Side-chain substitutions in an antibody Fv against an SMI1 / KNR4 family protein

The target is an SMI1 / KNR4 family protein from Chryseobacterium: MNWEPITLEELSLEISKGEKEMSPENFQFWNEIKFTTTKWTEHEFGDEGGGFWAVAKYKNFILYYNDIEDGFNISEFEKDGEIKEYGAEQDELQFALIKLRKLIEYYKI

The starting Fv, numbered sequentially along each chain, is: VH: QVQLQESGPGLVKPSQTLSLTCSFSGFSLSTKGTRVGWIRQPSGKGLEWLAHILSNGVTTYNPSLKSRLTISKDTSKNQVSLKITSVTAADTAVYFCARLSINISGFDSWGQGTLVTVSS VL: DIQMTQSTSSLSASVGDRVTITCRASQSTIGSINWYQQKPGKAVKLLIYWLFALQSGVPSRFSGSGSGTDYTLTISSLQQEDFATYFCQQYYKLVFTFGQGTKLEIK

Folding the sequences together gives this model.
């Protein structure tokens, strides 16, 4: 059985599932940072599917979906379009968003 | 309620294969993103992660031990097994199985552990 | 090679003390640092995940902090039940690496 990259339709369902579980405050924050999804490169495993779908950006952090591990992950980045850290988290979107908010608070950014 | 229990041979002779079984309840490996792993602790020492297996069958091994390890699952029996080949005294340890739950990147439920002694 | 170093193997303290346990990682990570508690005869317990998130059921006197390669677990007011061995752990590029542990003992 061969692995295939997640489709945009499938990703949209994962995003919708997460949005329904967000608090009003987190939903507002999500709407401020989300963008039209696009693939970002990831050097270790991402090449098999042409990158991973990036879904939100805040300062030097990117929120992306790892469709090998089936989860939303956070990475720092230095150059737009390049994921710096391969994340193997299997988080639903609302939990990855909470993690991002805590990182922002901790670093005062 | 999540519970995990290890079972193993207790005593294994050097050069033999050590086989361990983790039986668990309160969750299923058929659930997306669920992982079960093995961690060991030699007497008086720290914890060493060995391997884990994902609900979709993907396996990950500690690189320093990879050549000697095999992890497998039986989803219908709620079991995960570990084999360690060519054991030596250095493999004497308490062996734990533990769950890595979705949305948490940590071993959030552990078994009580089972002691395995490698001795002639 | 990923290493987690807890340079203090044993620490003595009294009930009511503020206790800090430190951990240094050879590899920086954005937040994949966890803390565990181990007591003799008991299952290992996850305390802190994602650097500073408190696991369900863990008392609020526990907190995690750190950045880059230096991480701490803090117990704000030590209780009798907190005497145990504490491990830090990093998850990086599919590898779980534990520190050597710090045993917290009664002074």
């Amino acid at each position: 059985m061969n692995w295939e990259p997640i489709t945009l339709e499938e990703l949209s369902l994962e995003i919708s599932k997460g949005e329904k579980e967000m608090s009003p405050e987190n939903f507002q924050f999500w709407n401020e940072i989300k963008f039209t999804t696009t693939k970002w490169t990831e050097h270790e495993f991402g090449d098999e599917g042409g990158g991973f779908w990036a879904v939100a950006k805040y300062k030097n952090f990117i929120l992306y979906y790892n469709d090998i591990e089936d989860g939303f992950n956070i990475s720092e980045f230095e150059k737009d379009g390049e994921i710096k850290e391969y994340g193997a988290e299997q988080d639903e979107l609302q939990f990855a968003l909470i993690k991002l908010r805590k990182l922002i608070e901790y670093y005062k950014i | 309620q999540v519970q995990l229990q290890e079972s193993g041979p207790g005593l294994v002779k050097p050069s033999q294969t050590l086989s361990l079984t983790c039986s668990f309840s309160g969750f299923s490996l058929s659930t997306k993103g669920t992982r079960v792993g093995w961690i060991r602790q030699p007497s008086g020492k720290g914890l060493e992660w060995l391997a884990h297996i994902l609900s979709n069958g993907v396996t990950t091994y500690n690189p320093s031990l990879k050549s000697r390890l095999t992890i497998s699952k039986d989803t219908s029996k709620n079991q995960v097994s570990l084999k360690i080949t060519s054991v030596t005294a250095a493999d004497t340890a308490v062996y734990f199985c533990a769950r890595l739950s979705i949305n948490i990147s940590g071993f959030d439920s552990w078994g009580q552990g089972t002691l395995v002694t490698v001795s002639s | 090679d990923i290493q987690m170093t807890q340079s203090t193997s044993s620490l003595s303290a009294s009930v009511g003390d503020r206790v800090t346990i430190t951990c240094r990682a050879s590899q920086s990570t954005i937040g994949s640092i966890n803390w565990y508690q181990q007591k003799p005869g008991k299952a290992v317990k996850l305390l802190i995940y994602w650097l500073f998130a408190l696991q369900s059921g863990v008392p609020s006197r526990f907190s995690g902090s750190g950045s880059g390669t230096d991480y701490t677990l803090t117990i704000s007011s030590l209780q009798q039940e907190d005497f145990a061995t504490y491990f830090c752990q990093q998850y990086y590029k599919l590898v779980f690496t534990f520190g050597q542990g710090t045993k917290l003992e009664i002074k």

All structures and binding changes here are computational predictions, not measurements.

The first variant changes heavy-chain asparagine 103 to serine, and the predicted effect is strongly negative relative to the starting design, which serves as the reference. In CDR-H3, Asn103 hydrogen-bonds to the backbone and side chain of target Glu92 and rests against target Phe95. With serine, the complex cannot be modelled reliably. The shorter side chain probably cannot reproduce the amide's bonds.

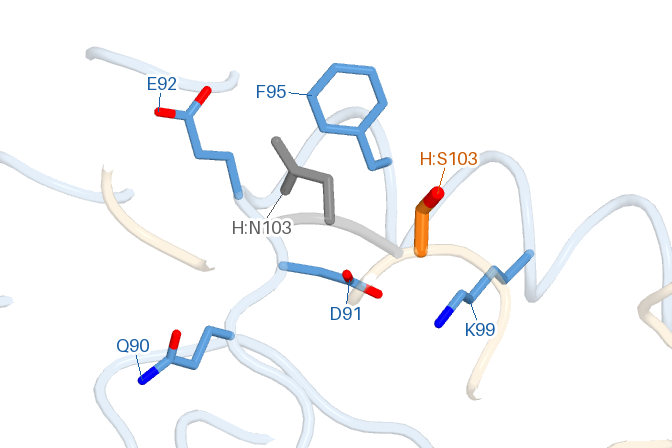
Heavy-chain asparagine 103 to serine near target Glu92 and Phe95, with the old side chain gray, the new one orange and target residues blue. Only one of the repeated predictions is pictured each time, with dashes for its possible hydrogen bonds; the text counts only contacts that most of the models share.

Changing heavy-chain arginine 35 to glycine is computed to be highly unfavorable. This CDR-H1 arginine lies against target Gln90, and the variant has no dependable binding geometry. Glycine removes the side chain and may also loosen the local backbone.

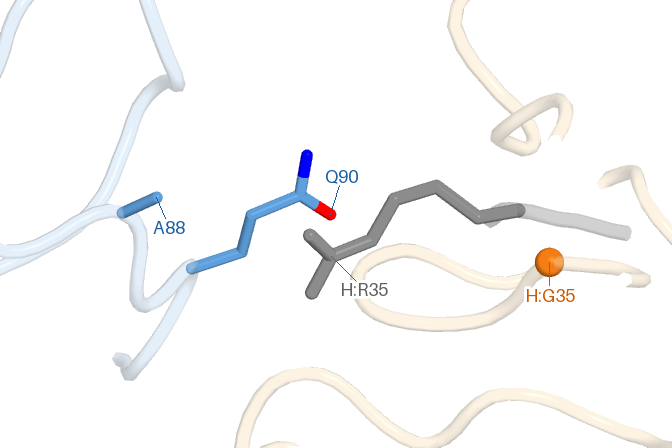
Heavy-chain arginine 35 to glycine, with target Ala88 and Gln90.

A variant combining heavy-chain threonine 34 to histidine with heavy-chain arginine 35 to tyrosine comes out far behind in the prediction. Thr34 only grazes target Gln90, which Arg35 contacts more fully, and the placement of the new rings is uncertain. Bulk alone may not replace arginine, although the two substitutions cannot be judged separately.

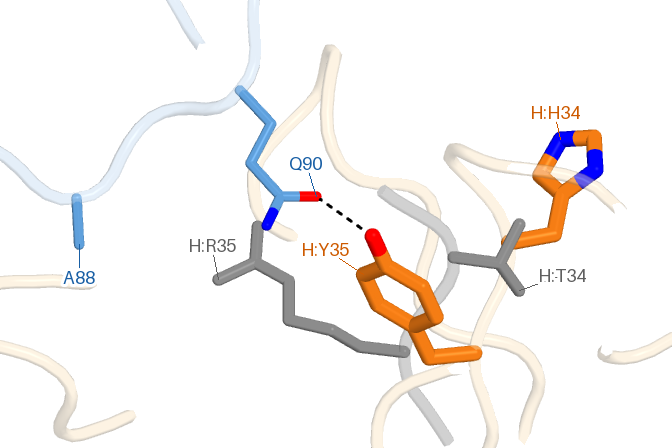
Heavy-chain threonine 34 to histidine and arginine 35 to tyrosine, with target Ala88 and Gln90.

In CDR-L3, light-chain lysine 93 to methionine is predicted to be deleterious. Lysine lies along target Glu44 and forms a salt bridge with it. The variant yields no trustworthy structure, but methionine is similarly long and flexible, which suggests that the glutamate needs a polar partner.

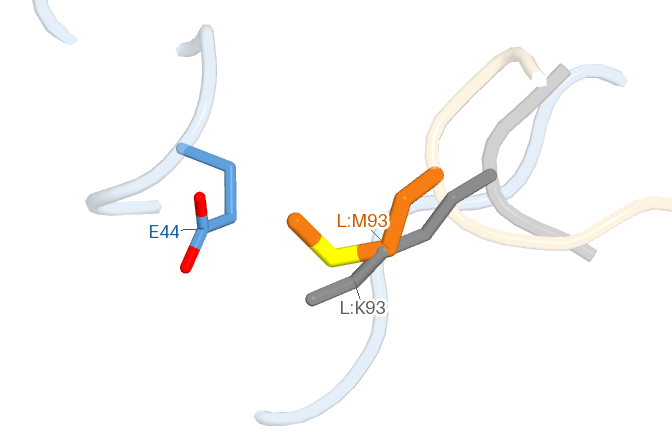
Light-chain lysine 93 to methionine, with target Glu44.

Light-chain lysine 93 to histidine is predicted to be neutral. Histidine stays against target Glu44 and replaces the salt bridge with a hydrogen bond, while light-chain Phe52 loses contact with target Leu103. A hydrogen bond therefore seems adequate here. The reference keeps lysine.

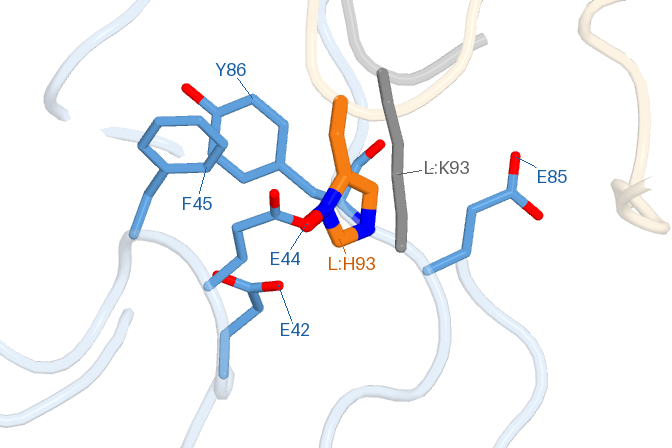
Light-chain lysine 93 to histidine, with target Glu44, Phe45 and Tyr86.

For heavy-chain threonine 34 to serine together with heavy-chain serine 105 to glycine, the predicted effect is strongly negative. The reference has a marginal contact from Thr34 to target Gln90 and a hydrogen bond from Ser105, in CDR-H3, to target Glu89. How the variant would sit is unresolved. Loss of the Ser105 hydroxyl is a plausible cause, but it is not tested alone.

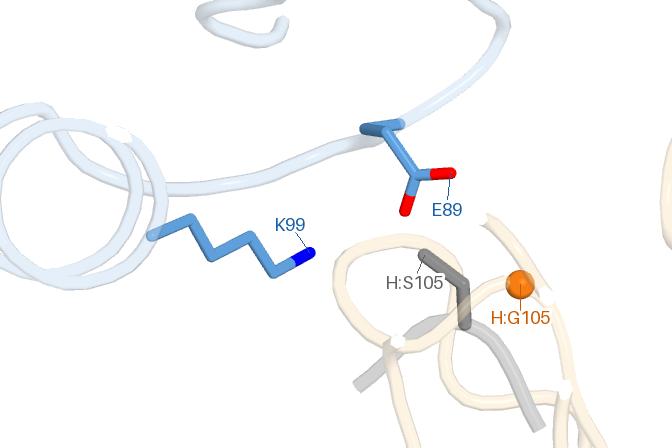
Heavy-chain serine 105 to glycine, superimposed on the reference pose, with target Glu89 and Lys99.

The substitution of heavy-chain lysine 32 to asparagine comes out far behind in the prediction. From CDR-H1, lysine forms a salt bridge with target Glu14 and touches target Asp70. No reliable arrangement emerges with asparagine, which presumably lacks the reach and charge that suit this acidic patch.

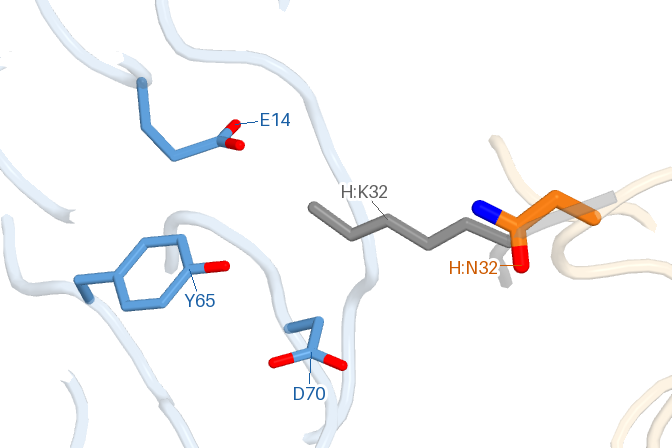
Heavy-chain lysine 32 to asparagine, with target Glu14, Tyr65 and Asp70.

Light-chain tyrosine 91 to leucine, in CDR-L3, is computed to be favorable. Tyrosine sits against target Ala88, whereas leucine only brushes target Ala88 and Glu89, so the local contacts do not explain the gain. Elsewhere, heavy-chain Leu54 now meets target Glu69 and Gln90, and heavy-chain Asn56 hydrogen-bonds to target Asp70. Light-chain Phe52 and Tyr92 lose their respective contacts with target Leu103 and Glu85. The smaller residue may let the Fv settle with CDR-H2 closer to the target. This variant becomes the reference.

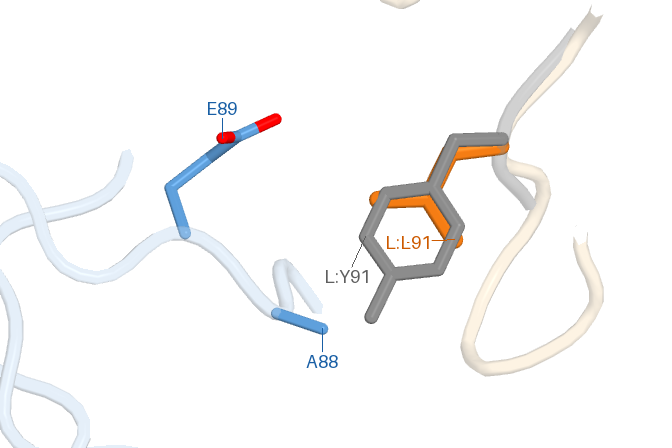
Light-chain tyrosine 91 to leucine, with target Ala88 and Glu89.

On that background, light-chain alanine 53 to phenylalanine is predicted to be beneficial. The CDR-L2 alanine makes no lasting target contact, but the ring reaches Ile98, Lys99 and Lys102 on a target helix. Lysine's long hydrocarbon stem offers nonpolar surface, as isoleucine does, and covering it probably helps. Light-chain Ile30, Trp50 and Ser67 also gain contacts, while light-chain Leu51 leaves target Tyr106 and heavy-chain Arg35 loses a hydrogen bond to the target Ala88 backbone. Phe53 joins Leu91 in the reference light chain.

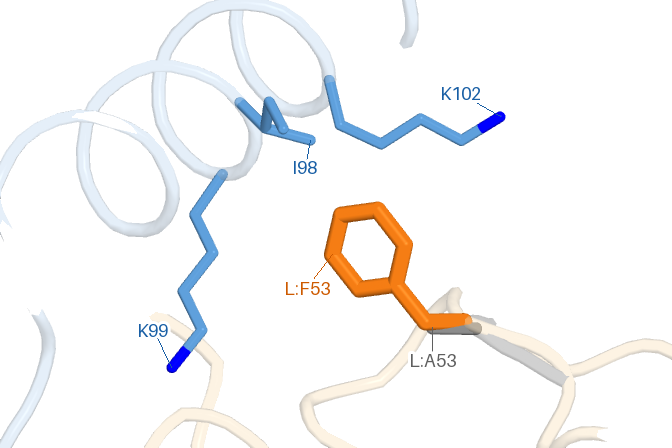
Light-chain alanine 53 to phenylalanine, with target Ile98, Lys99 and Lys102.

With light-chain phenylalanine 53 to valine, the predicted effect is negative. Valine keeps only the contact with target Lys102, and light-chain Trp50 parts from target Ile74. Hydrophobic character seems insufficient without the size to span the helix surface, and phenylalanine stays.

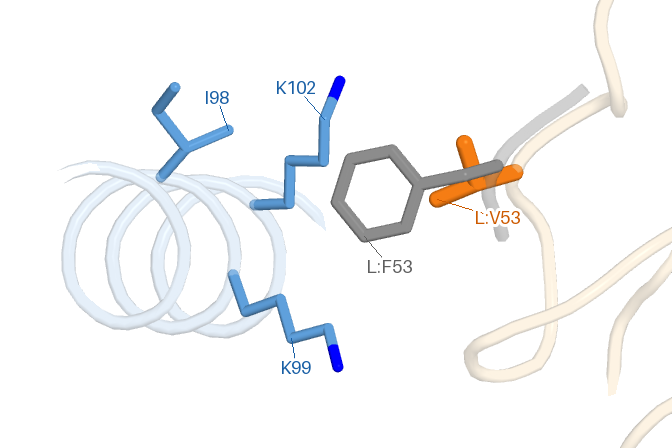
Light-chain phenylalanine 53 to valine, with target Ile98, Lys99 and Lys102.

Heavy-chain asparagine 103 to aspartate is computed to be highly unfavorable. Aspartate retains the bond to the target Glu92 backbone and the contact with target Phe95, but loses the bond to the glutamate's side chain and puts negative charge beside target Asp91 and Glu92. Because the shape hardly changes, repulsion and the missing hydrogen-bond donor are the likely causes. Among other shifts, heavy-chain Arg35 trades a hydrogen bond with target Gln90 for a salt bridge with target Glu69.

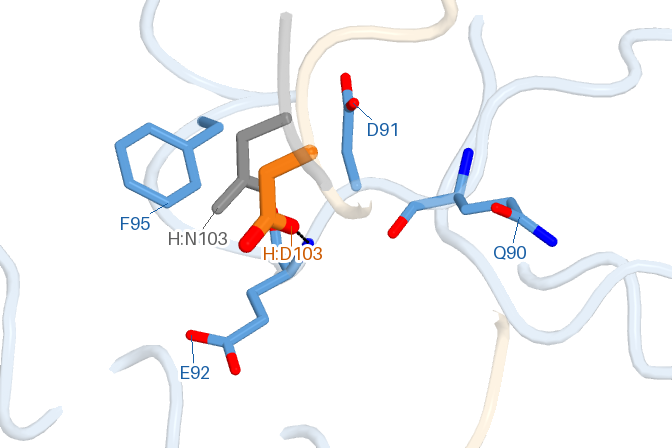
Heavy-chain asparagine 103 to aspartate, with target Asp91, Glu92 and Phe95.

Pairing heavy-chain isoleucine 102 to aspartate with heavy-chain asparagine 103 to glycine is predicted to be severely deleterious. Ile102 leans on target Glu92; its replacement touches target Phe95 but brings like charge near target Asp91 and Glu92. Glycine gives up the asparagine's hydrogen bonds to target Glu92 and makes only glancing contacts. Either change could account for the loss.

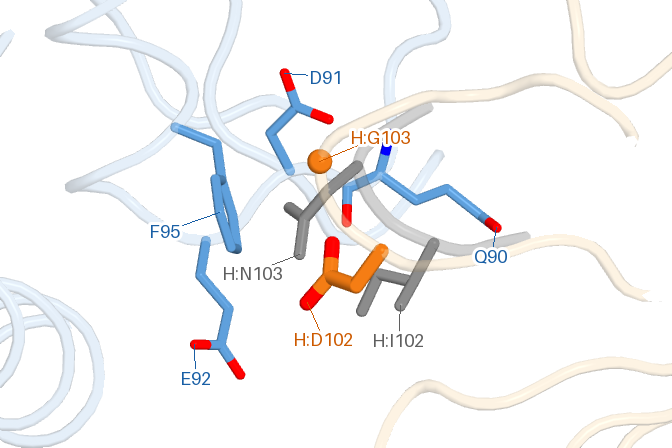
Heavy-chain isoleucine 102 to aspartate and asparagine 103 to glycine, with target Asp91, Glu92 and Phe95.

Heavy-chain asparagine 103 to leucine comes out far behind in the prediction. Leucine preserves contact with target Phe95 but forms no hydrogen bond to target Glu92, and the surrounding contacts shift as they do with aspartate at this position. Since leucine adds no charge, the common fault of the replacements appears to be loss of the amide's bonding pattern.

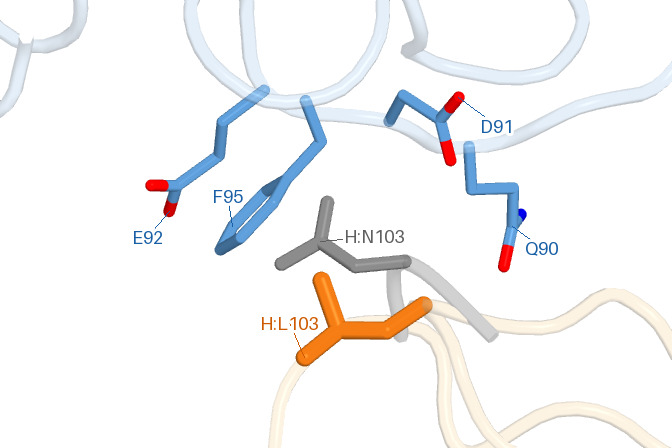
Heavy-chain asparagine 103 to leucine, with target Glu92 and Phe95.

Shortening light-chain isoleucine 30 to valine, in CDR-L1, leaves the prediction essentially unchanged. Valine no longer reaches target Phe61, but still contacts target Ile74, Ser75, Glu85 and Leu103, and its backbone still hydrogen-bonds to that glutamate. The contact with target Phe61 seems dispensable. The reference retains isoleucine.

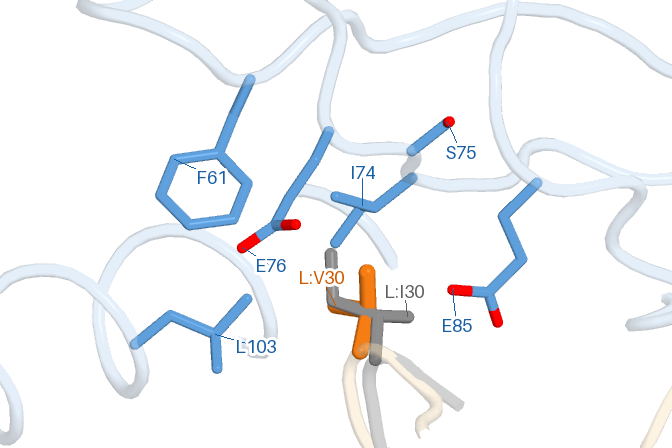
Light-chain isoleucine 30 to valine, with target Phe61, Ile74, Ser75, Glu85 and Leu103.

A variant carrying heavy-chain leucine 100 to threonine and light-chain leucine 94 to serine comes out ahead in the prediction. In CDR-H3, Thr100 lightly touches target Gln90, where leucine has no consistent contact. In CDR-L3, Ser94 hydrogen-bonds to target Glu69, where leucine merely skims that residue and target Ala88. Heavy-chain Arg35 exchanges its hydrogen bond to target Gln90 for a salt bridge with target Glu69 and a bond to the target Ala88 backbone. Heavy-chain Asn56 gains a bond to the target Ile68 backbone, and heavy-chain Ser105 loses its bond to target Lys99. Better polar pairing around target Glu69 may explain the gain, though neither substitution can be credited alone. Both are kept.

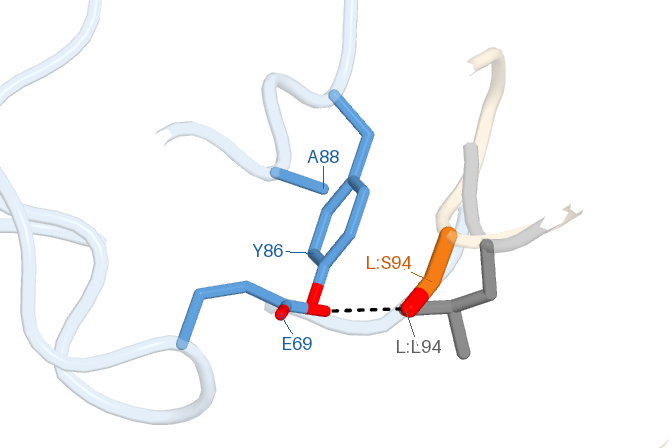
Light-chain leucine 94 to serine, with target Glu69, Tyr86 and Ala88.

The best design carries heavy-chain Thr100 and light-chain Phe53, Leu91 and Ser94. It comes out far ahead of the start in the prediction, with a confidently modelled interface: VH: QVQLQESGPGLVKPSQTLSLTCSFSGFSLSTKGTRVGWIRQPSGKGLEWLAHILSNGVTTYNPSLKSRLTISKDTSKNQVSLKITSVTAADTAVYFCARTSINISGFDSWGQGTLVTVSS VL: DIQMTQSTSSLSASVGDRVTITCRASQSTIGSINWYQQKPGKAVKLLIYWLFFLQSGVPSRFSGSGSGTDYTLTISSLQQEDFATYFCQQLYKSVFTFGQGTKLEIK

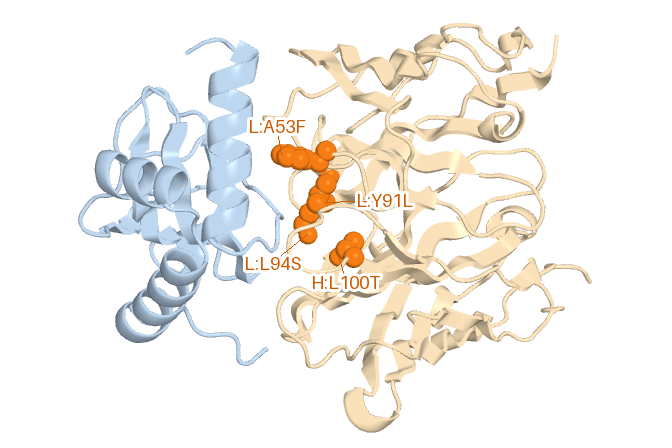
The final complex, with the target pale blue, the binder pale orange and side chains that differ from the start as orange spheres.

Against this target, the predictions favor positive charges and hydrogen-bond donors facing the acidic residues. On the heavy chain, these are Lys32 for target Glu14, Arg35 for target Glu69 and Asn103 for target Glu92, probably with Ser105 for target Glu89. Target Glu44 accepts lysine or histidine at light-chain position 93. Light-chain Ser94 and heavy-chain Thr100 are favored as a pair, and leucine is preferred to tyrosine at light-chain position 91.

Along the target helix bearing Ile98 and Lys102, the predictions favor a large nonpolar side chain, phenylalanine, at light-chain position 53, beside light-chain Trp50 and Phe52. Either isoleucine or valine serves at light-chain position 30. They disfavor acidic residues near target Asp91 and Glu92, nonpolar replacements for the partners of target Glu44 and Glu92, and shortening of the basic side chains in CDR-H1.